Researcher: The target is a SnoaL-like domain-containing protein: MTRTDLHSDALPSTVRGFLAAGTVHDADTASSFLTADVVVVDQDETFRGRDEVHAFLRDAGSEFEYTTEQTGARRVDDDHWVVTLRLEGTFPGGVAELDYRFTLRAGLIAELVIANHEA

The starting nanobody, numbered sequentially, is: DVQLVESGGGVVQPGGSLRLSCVASGYTFSYVLFGWYRQAPGKEREKVAHIFRSGVALYADSAKGRFTISRDESKNTVYLQMNSLRPEDTAAYYCRAYLRPAMESYWGQGTLVTVSS

Predicted starting complex, target first:
């Protein structure tokens, strides 16, 4: 299947580093890209600060084997980016397509909103 | 599928205590978060407490210091110990299991807690 033309090199290095760490389930490295007061919203759950966010990153989906593929990216402005990821694997439903909406502050992730992708 | 059954609600005087239980069955090993929400009449449902599979517990500000979430994996049960209850804690209390990466939630039927003299 031919993939949508992706602008991964256009993504800020912080966003790329965060996503790469997530792909290998490295919550410690992923957390290094976050502000101290980071907020993560995952659907209707909100996690505030590094400790809560680290627990989320460490535990979310960690018992499943799945592939992660970037299927889209969009720049809203220099501090706001949307990355679409397709996850496929052993978890219930087998496929998830998610939008990761990043808000940056001083080159670090200050807010991340994760939701099901809507076309 | 995950099925959740709450129990332990009832009527209690201010300052009293209740222990809520949520027994899970079915496909529970895939959840990320297991926890308690509440909804008072005319209000939106709000988070009370939740616990990650790792055992890390998080609390809403209204619950800190008074409520304790815990789990007993041998019984597939999550508990909410509620102490120093106040009239504003009156609500229907719901258990939730949240699954990732599919991002699906399963809810119990709710158990009523009434705090009144």
């Amino acid at each position: 299947m031919t993939r949508t033309d992706l602008h991964s090199d256009a993504l800020p290095s912080t966003v790329r580093g965060f996503l790469a760490a997530g792909t290998v389930h490295d919550a410690d490295t992923a957390s290094s890209f976050l502000t101290a007061d980071v907020v993560v919203v995952d659907q209707d759950e909100t996690f505030r600060g590094r400790d809560e966010v680290h627990a989320f990153l460490r535990d979310a989906g960690s018992e499943f084997e799945y592939t992660t593929e970037q299927t889209g990216a969009r720049r809203v402005d220099d501090d706001h980016w949307v990355v679409t990821l397709r996850l496929e694997g052993t978890f219930p439903g087998g496929v998830a397509e998610l939008d990761y909406r990043f808000t940056l502050r001083a080159g670090l992730i200050a807010e991340l909103v994760i939701a099901n992708h809507e076309a | 599928d995950v099925q959740l059954v709450e129990s332990g609600g009832g009527v209690v005087q201010p300052g009293g205590s209740l222990r809520l239980s949520c027994v899970a069955s079915g496909y529970t090993f895939s959840y990320v978060l297991f926890g308690w929400y509440r909804q008072a009449p005319g209000k939106e449902r709000e988070k009370v407490a939740h616990i990650f599979r790792s055992g890390v517990a998080l609390y809403a500000d209204s619950a800190k210091g008074r409520f304790t979430i815990s789990r007993d994996e041998s019984k597939n049960t999550v508990y909410l110990q509620m102490n120093s209850l106040r009239p504003e804690d009156t609500a229907a209390y719901y258990c939730r299991a949240y699954l990732r990466p599919a991002m699906e939630s399963y809810w119990g039927q709710g158990t009523l807690v009434t705090v009144s003299s």

All structures and binding outcomes here are computed predictions, not laboratory measurements.

The nanobody's Arg53 touches target Glu63, Arg96 pairs with target Asp44 and Glu45, and Arg100 with target Asp42. What about Arg53 to Glu, Arg96 to Phe and Arg100 to Lys?

Modeller: The predicted effect is strongly negative, leaving the starting design as the incumbent. No reliable binding arrangement emerges. Removing positive charge probably suits this acidic surface poorly.

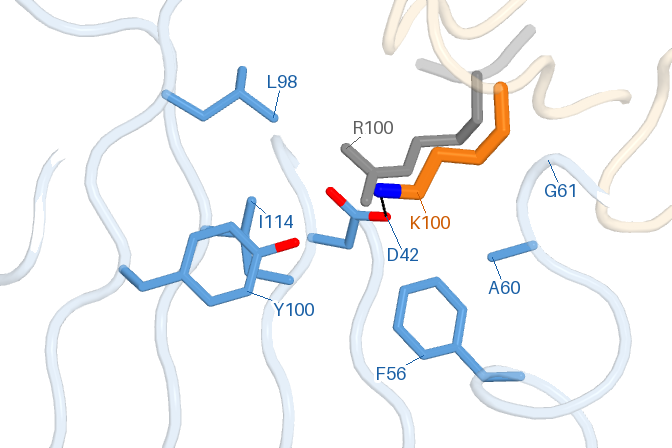
Arg100 to Lys near target Asp42 and Ala60, with the old side chain gray, the new orange and target residues blue. Only one of the repeated predictions is pictured each time, with dashes for its possible hydrogen bonds; the text goes by what most predictions agree on, which may be fewer bonds.

Researcher: And Phe29 to Trp, where nothing consistently touches the target?

Modeller: Predicted binding hardly changes, so the incumbent stays. Tryptophan finds no steady partner either.

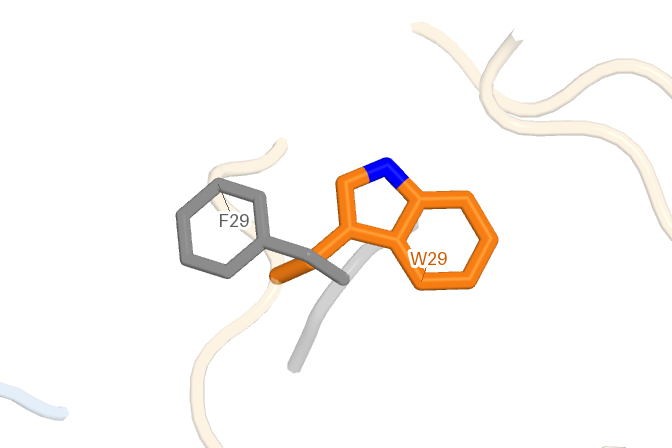
Phe29 to Trp, with no target residue nearby.

Researcher: What about Tyr27 to Phe and Ser30 to Thr? Tyr27 rests on target Pro92, and Ser30 grazes target Glu63.

Modeller: The pair is predicted to be harmless, but isn't kept. The Pro92 contact disappears, suggesting it matters little.

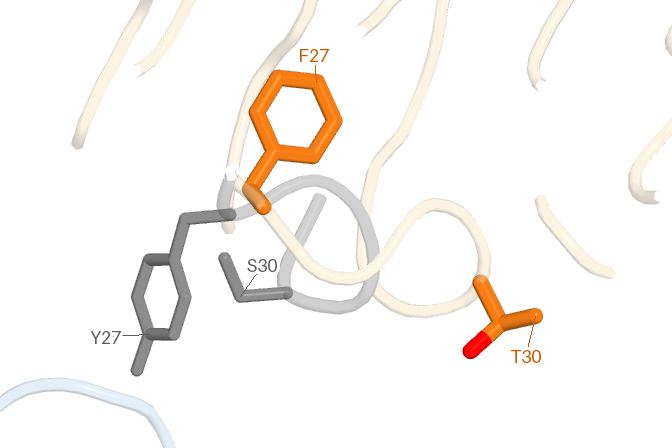
Tyr27 to Phe and Ser30 to Thr, with the old binder overlaid on the new pose.

Researcher: Leu58 lies against target Phe47 and Glu52. What does Leu58 to Phe do?

Modeller: It is predicted to strengthen binding, and this mutant becomes the incumbent. The ring covers target Asp51, Glu52 and Ala55, while binder His50 gains a hydrogen bond to Glu52. A broader side chain probably fits this helix better.

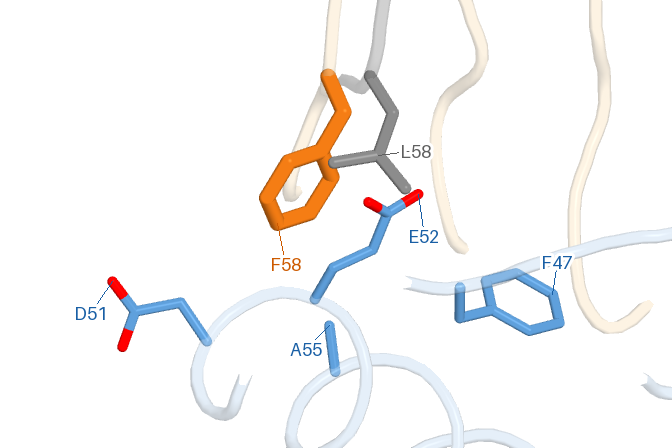
Leu58 to Phe beside target Phe47, Asp51, Glu52 and Ala55.

Researcher: And Phe52 to Leu with Leu99 to Pro? Phe52 contacts target Phe47, Ala55, Phe56 and Asp59; Leu99 meets target Pro92.

Modeller: This mutant is predicted to bind worse. Proline still reaches Pro92, but Leu52 loses both aromatic partners, a plausible cause.

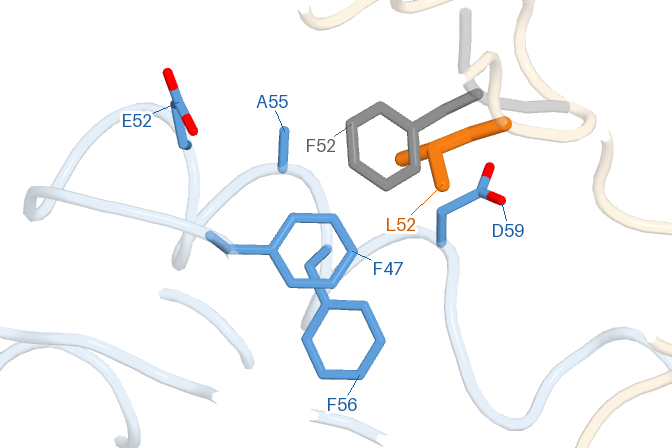
Phe52 to Leu near target Phe47 and Phe56.

Researcher: Met103 touches target Asp42, Gln43, Leu98, Ile114 and Ala115. How about Met103 to Phe?

Modeller: The predicted effect is neutral, so methionine stays. The ring keeps those neighbours and adds target Asn116, perhaps offsetting a lost backbone hydrogen bond to Gln43.

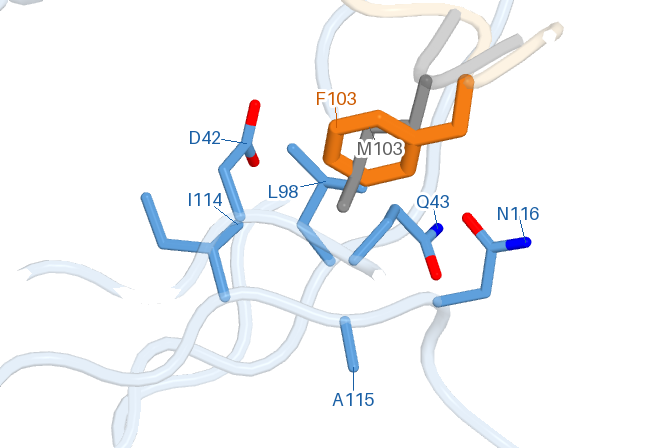
Met103 to Phe among target Gln43, Leu98, Ile114 and Asn116.

Researcher: What about Phe52 to Val, at the aromatic patch, with Ser54 to Gln? Ser54 hydrogen-bonds to target Asp59.

Modeller: Together they are predicted to weaken binding. Valine reaches only Asp59, and glutamine loses serine's hydrogen bonds. Either loss could contribute.

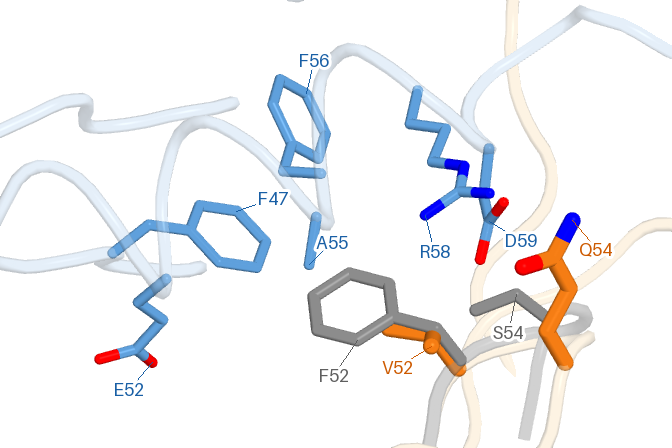
Phe52 to Val and Ser54 to Gln near target Phe47, Phe56 and Asp59.

Researcher: And Arg53 to His with Tyr98 to His? Arg53 bonds to target Asp59, Ser62 and Glu63, and Tyr98 to target Asp42.

Modeller: Predicted binding is similar, and the incumbent stands. His98 still hydrogen-bonds to Asp42. His53 merely brushes Glu63, so arginine's salt bridge there seems dispensable.

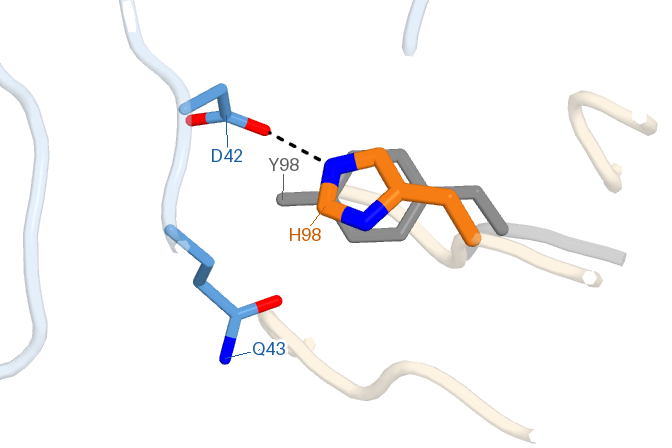
Tyr98 to His beside target Asp42 and Gln43.

Researcher: What about His50 to Lys, Phe58 to Gly and Pro101 to Ser? His50 touches target Phe47 and Glu52, Phe58 the helix, and Pro101 target Phe64, Tyr66, Leu87 and Phe91.

Modeller: The predicted effect is negative. Lys50 gains salt bridges to target Glu45 and Glu52, but glycine and serine give up most of their predecessors' packing, which probably outweighs that.

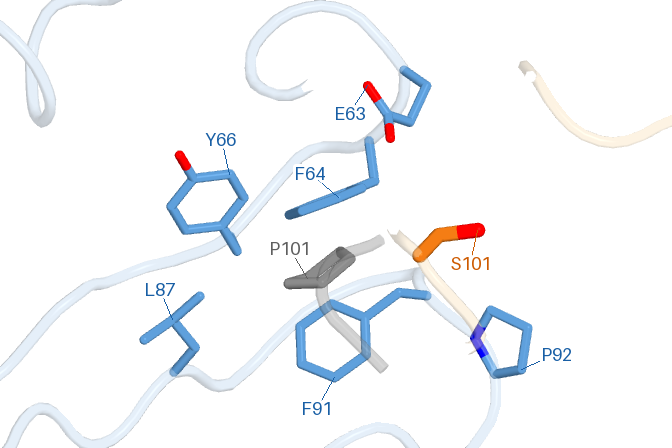
Pro101 to Ser near target Phe64, Tyr66, Leu87 and Phe91.

Researcher: And Phe58 to Leu, on the helix, with Ser105 to His? Ser105 grazes target Asp44.

Modeller: That mutant is predicted to bind more weakly. His105 meets target Gln43, but Leu58 leaves target Asp51 and Ala55, and binder His50 loses its hydrogen bond. The reversion is the likely cause.

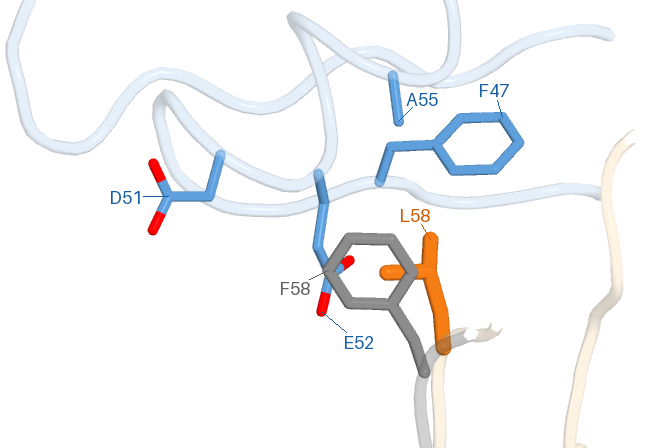
Phe58 to Leu beside target Phe47, Asp51, Glu52 and Ala55.

Researcher: Suppose Phe58 to Leu comes with Ser54 to Asn, at target Asp59, and Met103 to Gln, by target Leu98 and Ile114?

Modeller: Little change is predicted, and the incumbent remains. Leu58 again covers less helix and Asn54 loses serine's bonds, but Gln103 hydrogen-bonds to target Asp42, possibly compensating.

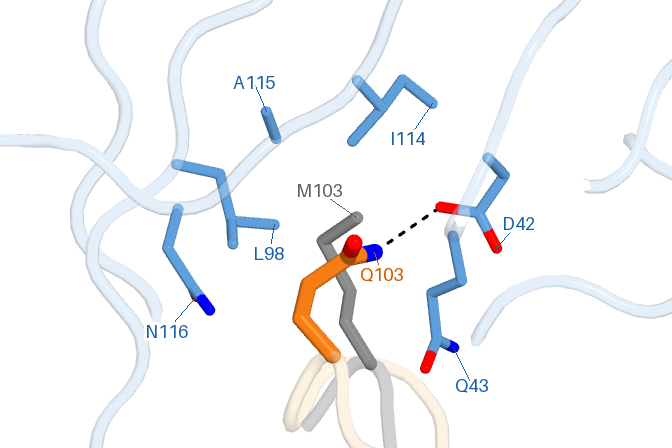
Met103 to Gln among target Asp42, Gln43, Leu98 and Asn116.

Researcher: How about His50 to Phe, Phe58 to Gln and Tyr98 to Phe? The first two contact target Glu52, the third target Asp42.

Modeller: The combination is predicted to be harmful. The phenylalanines cannot make the old hydrogen bonds to those acids, and Gln58 retains only Glu52. All three may contribute.

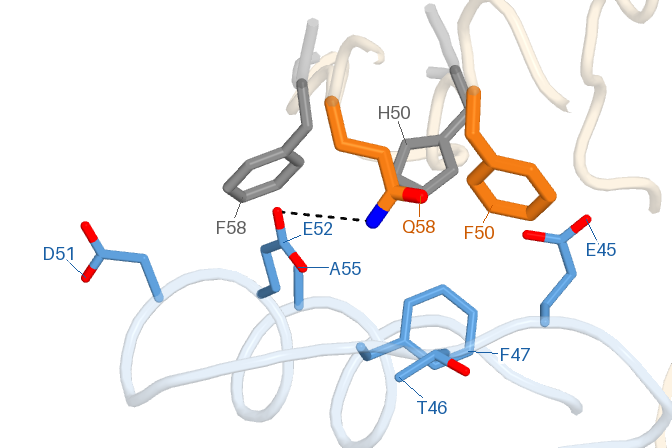
His50 to Phe and Phe58 to Gln near target Glu45, Phe47 and Glu52.

Researcher: And Phe52 to Tyr, at the aromatic patch, with Arg53 to Thr, opposite target Glu63?

Modeller: These are predicted to weaken binding. Tyr52 keeps the same partners, while Thr53 has no steady ones. Since His53 was tolerated with little contact, tyrosine's hydroxyl might fit poorly, but the contacts don't settle it.

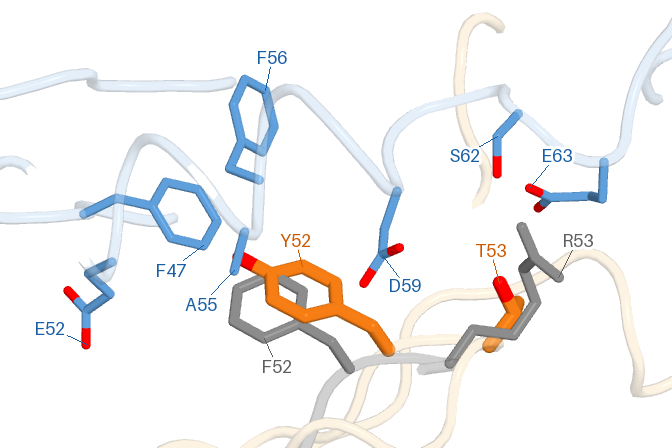
Phe52 to Tyr and Arg53 to Thr near target Phe56, Asp59 and Glu63.

Researcher: What about Arg53 to Gln, Ser54 to Asp and Val56 to Ala? The first two bond to target Asp59; Val56 skims target Ala55.

Modeller: The predicted effect is neutral, so none is kept. Gln53 hydrogen-bonds to target Glu63 and Asp54 pairs with target Arg58, apparently an even trade of polar contacts.

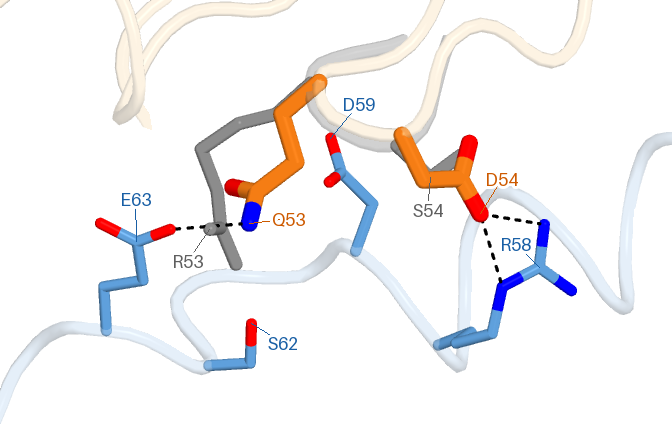
Arg53 to Gln and Ser54 to Asp beside target Arg58, Asp59 and Glu63.

Researcher: And Phe29 to Ile, Ser30 to Lys and Pro101 to Ser? Phe29 lacks a steady partner, Ser30 now hydrogen-bonds to target Glu63, and Pro101 sits in the hydrophobic cluster around target Phe64.

Modeller: This mutant is predicted to bind worse. Neither Ile29 nor Lys30 engages the target, and Ser101 leaves the cluster. Serine is probably too small and polar there, though it is never tried alone.

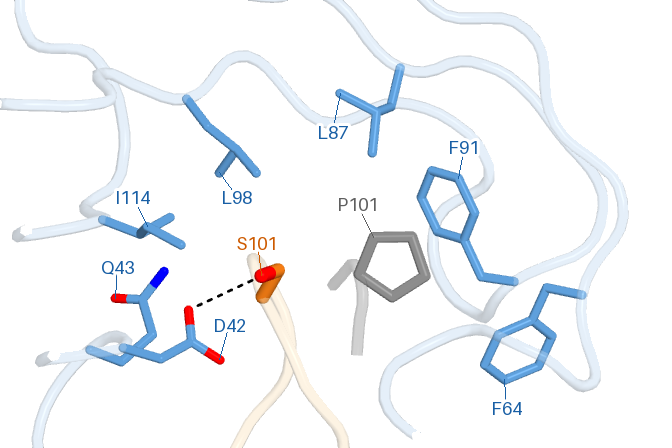
Pro101 to Ser near target Gln43, Phe64, Leu87 and Phe91.

Researcher: What of Phe52 to Val, Phe58 to Ile and Arg96 to Lys? Both rings lie on the target helix, and Arg96 pairs with target Asp44 and Glu45.

Modeller: The mutant is predicted to bind far more weakly. Lysine keeps both salt bridges, but Val52 touches only target Asp59 and Ile58 only target Glu52. Losing both rings probably matters, though lysine may also carry a cost.

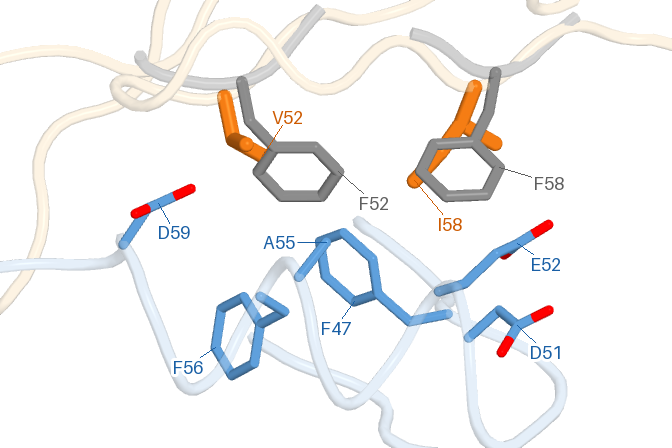
Phe52 to Val and Phe58 to Ile near target Phe47, Glu52, Phe56 and Asp59.

Researcher: And Pro101 to Phe, in the hydrophobic cluster, with Met103 to Gln, by target Leu98 and Ile114?

Modeller: The predicted effect is positive, giving a new incumbent. Phe101 keeps proline's partners, Gln103 largely withdraws, and binder Leu99 gains a backbone hydrogen bond to target Gln43. The ring may fill the cluster better, but neither substitution is isolated.

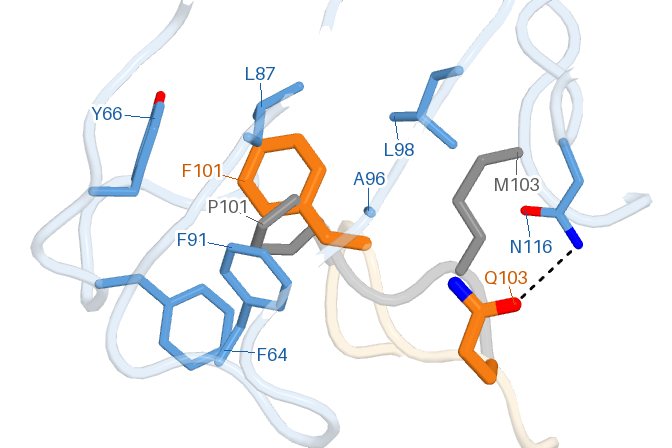
Pro101 to Phe and Met103 to Gln near target Phe64, Tyr66, Phe91 and Asn116.

Researcher: What about Val32 to Ile, His50 to Lys and Leu99 to Ile? Val32 has no steady partner, His50 touches target Phe47 and Glu52, and Leu99 target Gln43, Phe64 and Pro92.

Modeller: This mutant is predicted to bind more tightly and becomes the incumbent. Lys50 forms salt bridges with target Glu45 and Glu52 and hydrogen-bonds to target Thr46's backbone. Neither isoleucine adds a partner. Lysine plausibly helps now that the packing at binder positions 58 and 101 is intact, though the credit may be shared.

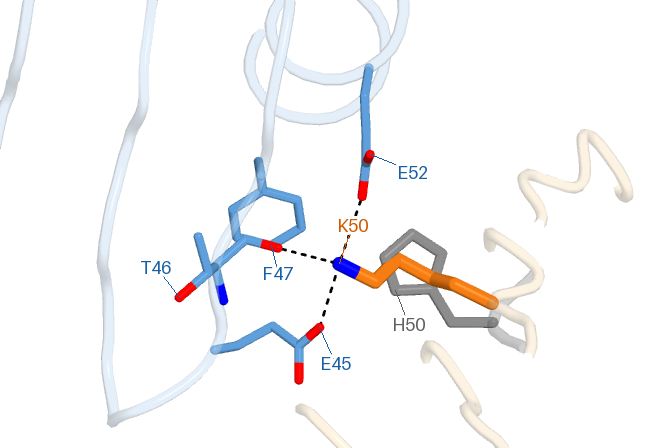
His50 to Lys beside target Glu45, Thr46, Phe47 and Glu52.

Researcher: Which design is best overall?

Modeller: That one, predicted to bind far better than the start. It carries Ile32, Lys50, Phe58, Ile99, Phe101 and Gln103: DVQLVESGGGVVQPGGSLRLSCVASGYTFSYILFGWYRQAPGKEREKVAKIFRSGVAFYADSAKGRFTISRDESKNTVYLQMNSLRPEDTAAYYCRAYIRFAQESYWGQGTLVTVSS

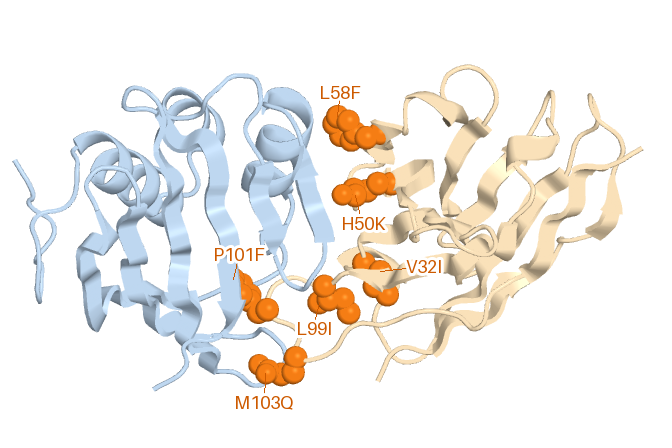
The final complex, target pale blue and binder pale orange, with substituted side chains as orange spheres.

Researcher: What does this target want from a binder?

Modeller: The predictions favor phenylalanine at three binder positions: 52 against target Phe47 and Phe56, 58 along the helix, and 101 in the cluster of target Phe64, Tyr66, Leu87 and Phe91. Around these, they favor positive side chains at 50 and 96 facing target Glu45 and neighbouring acids, and a hydrogen-bond donor at 98 for target Asp42, which binder Arg100 also engages.

Binder positions 27, 29 and 103 appear more forgiving. The predictions argue against shrinking the rings at 52 and 58, placing serine at 101, or stripping positive charge, although most of that evidence comes from combined substitutions.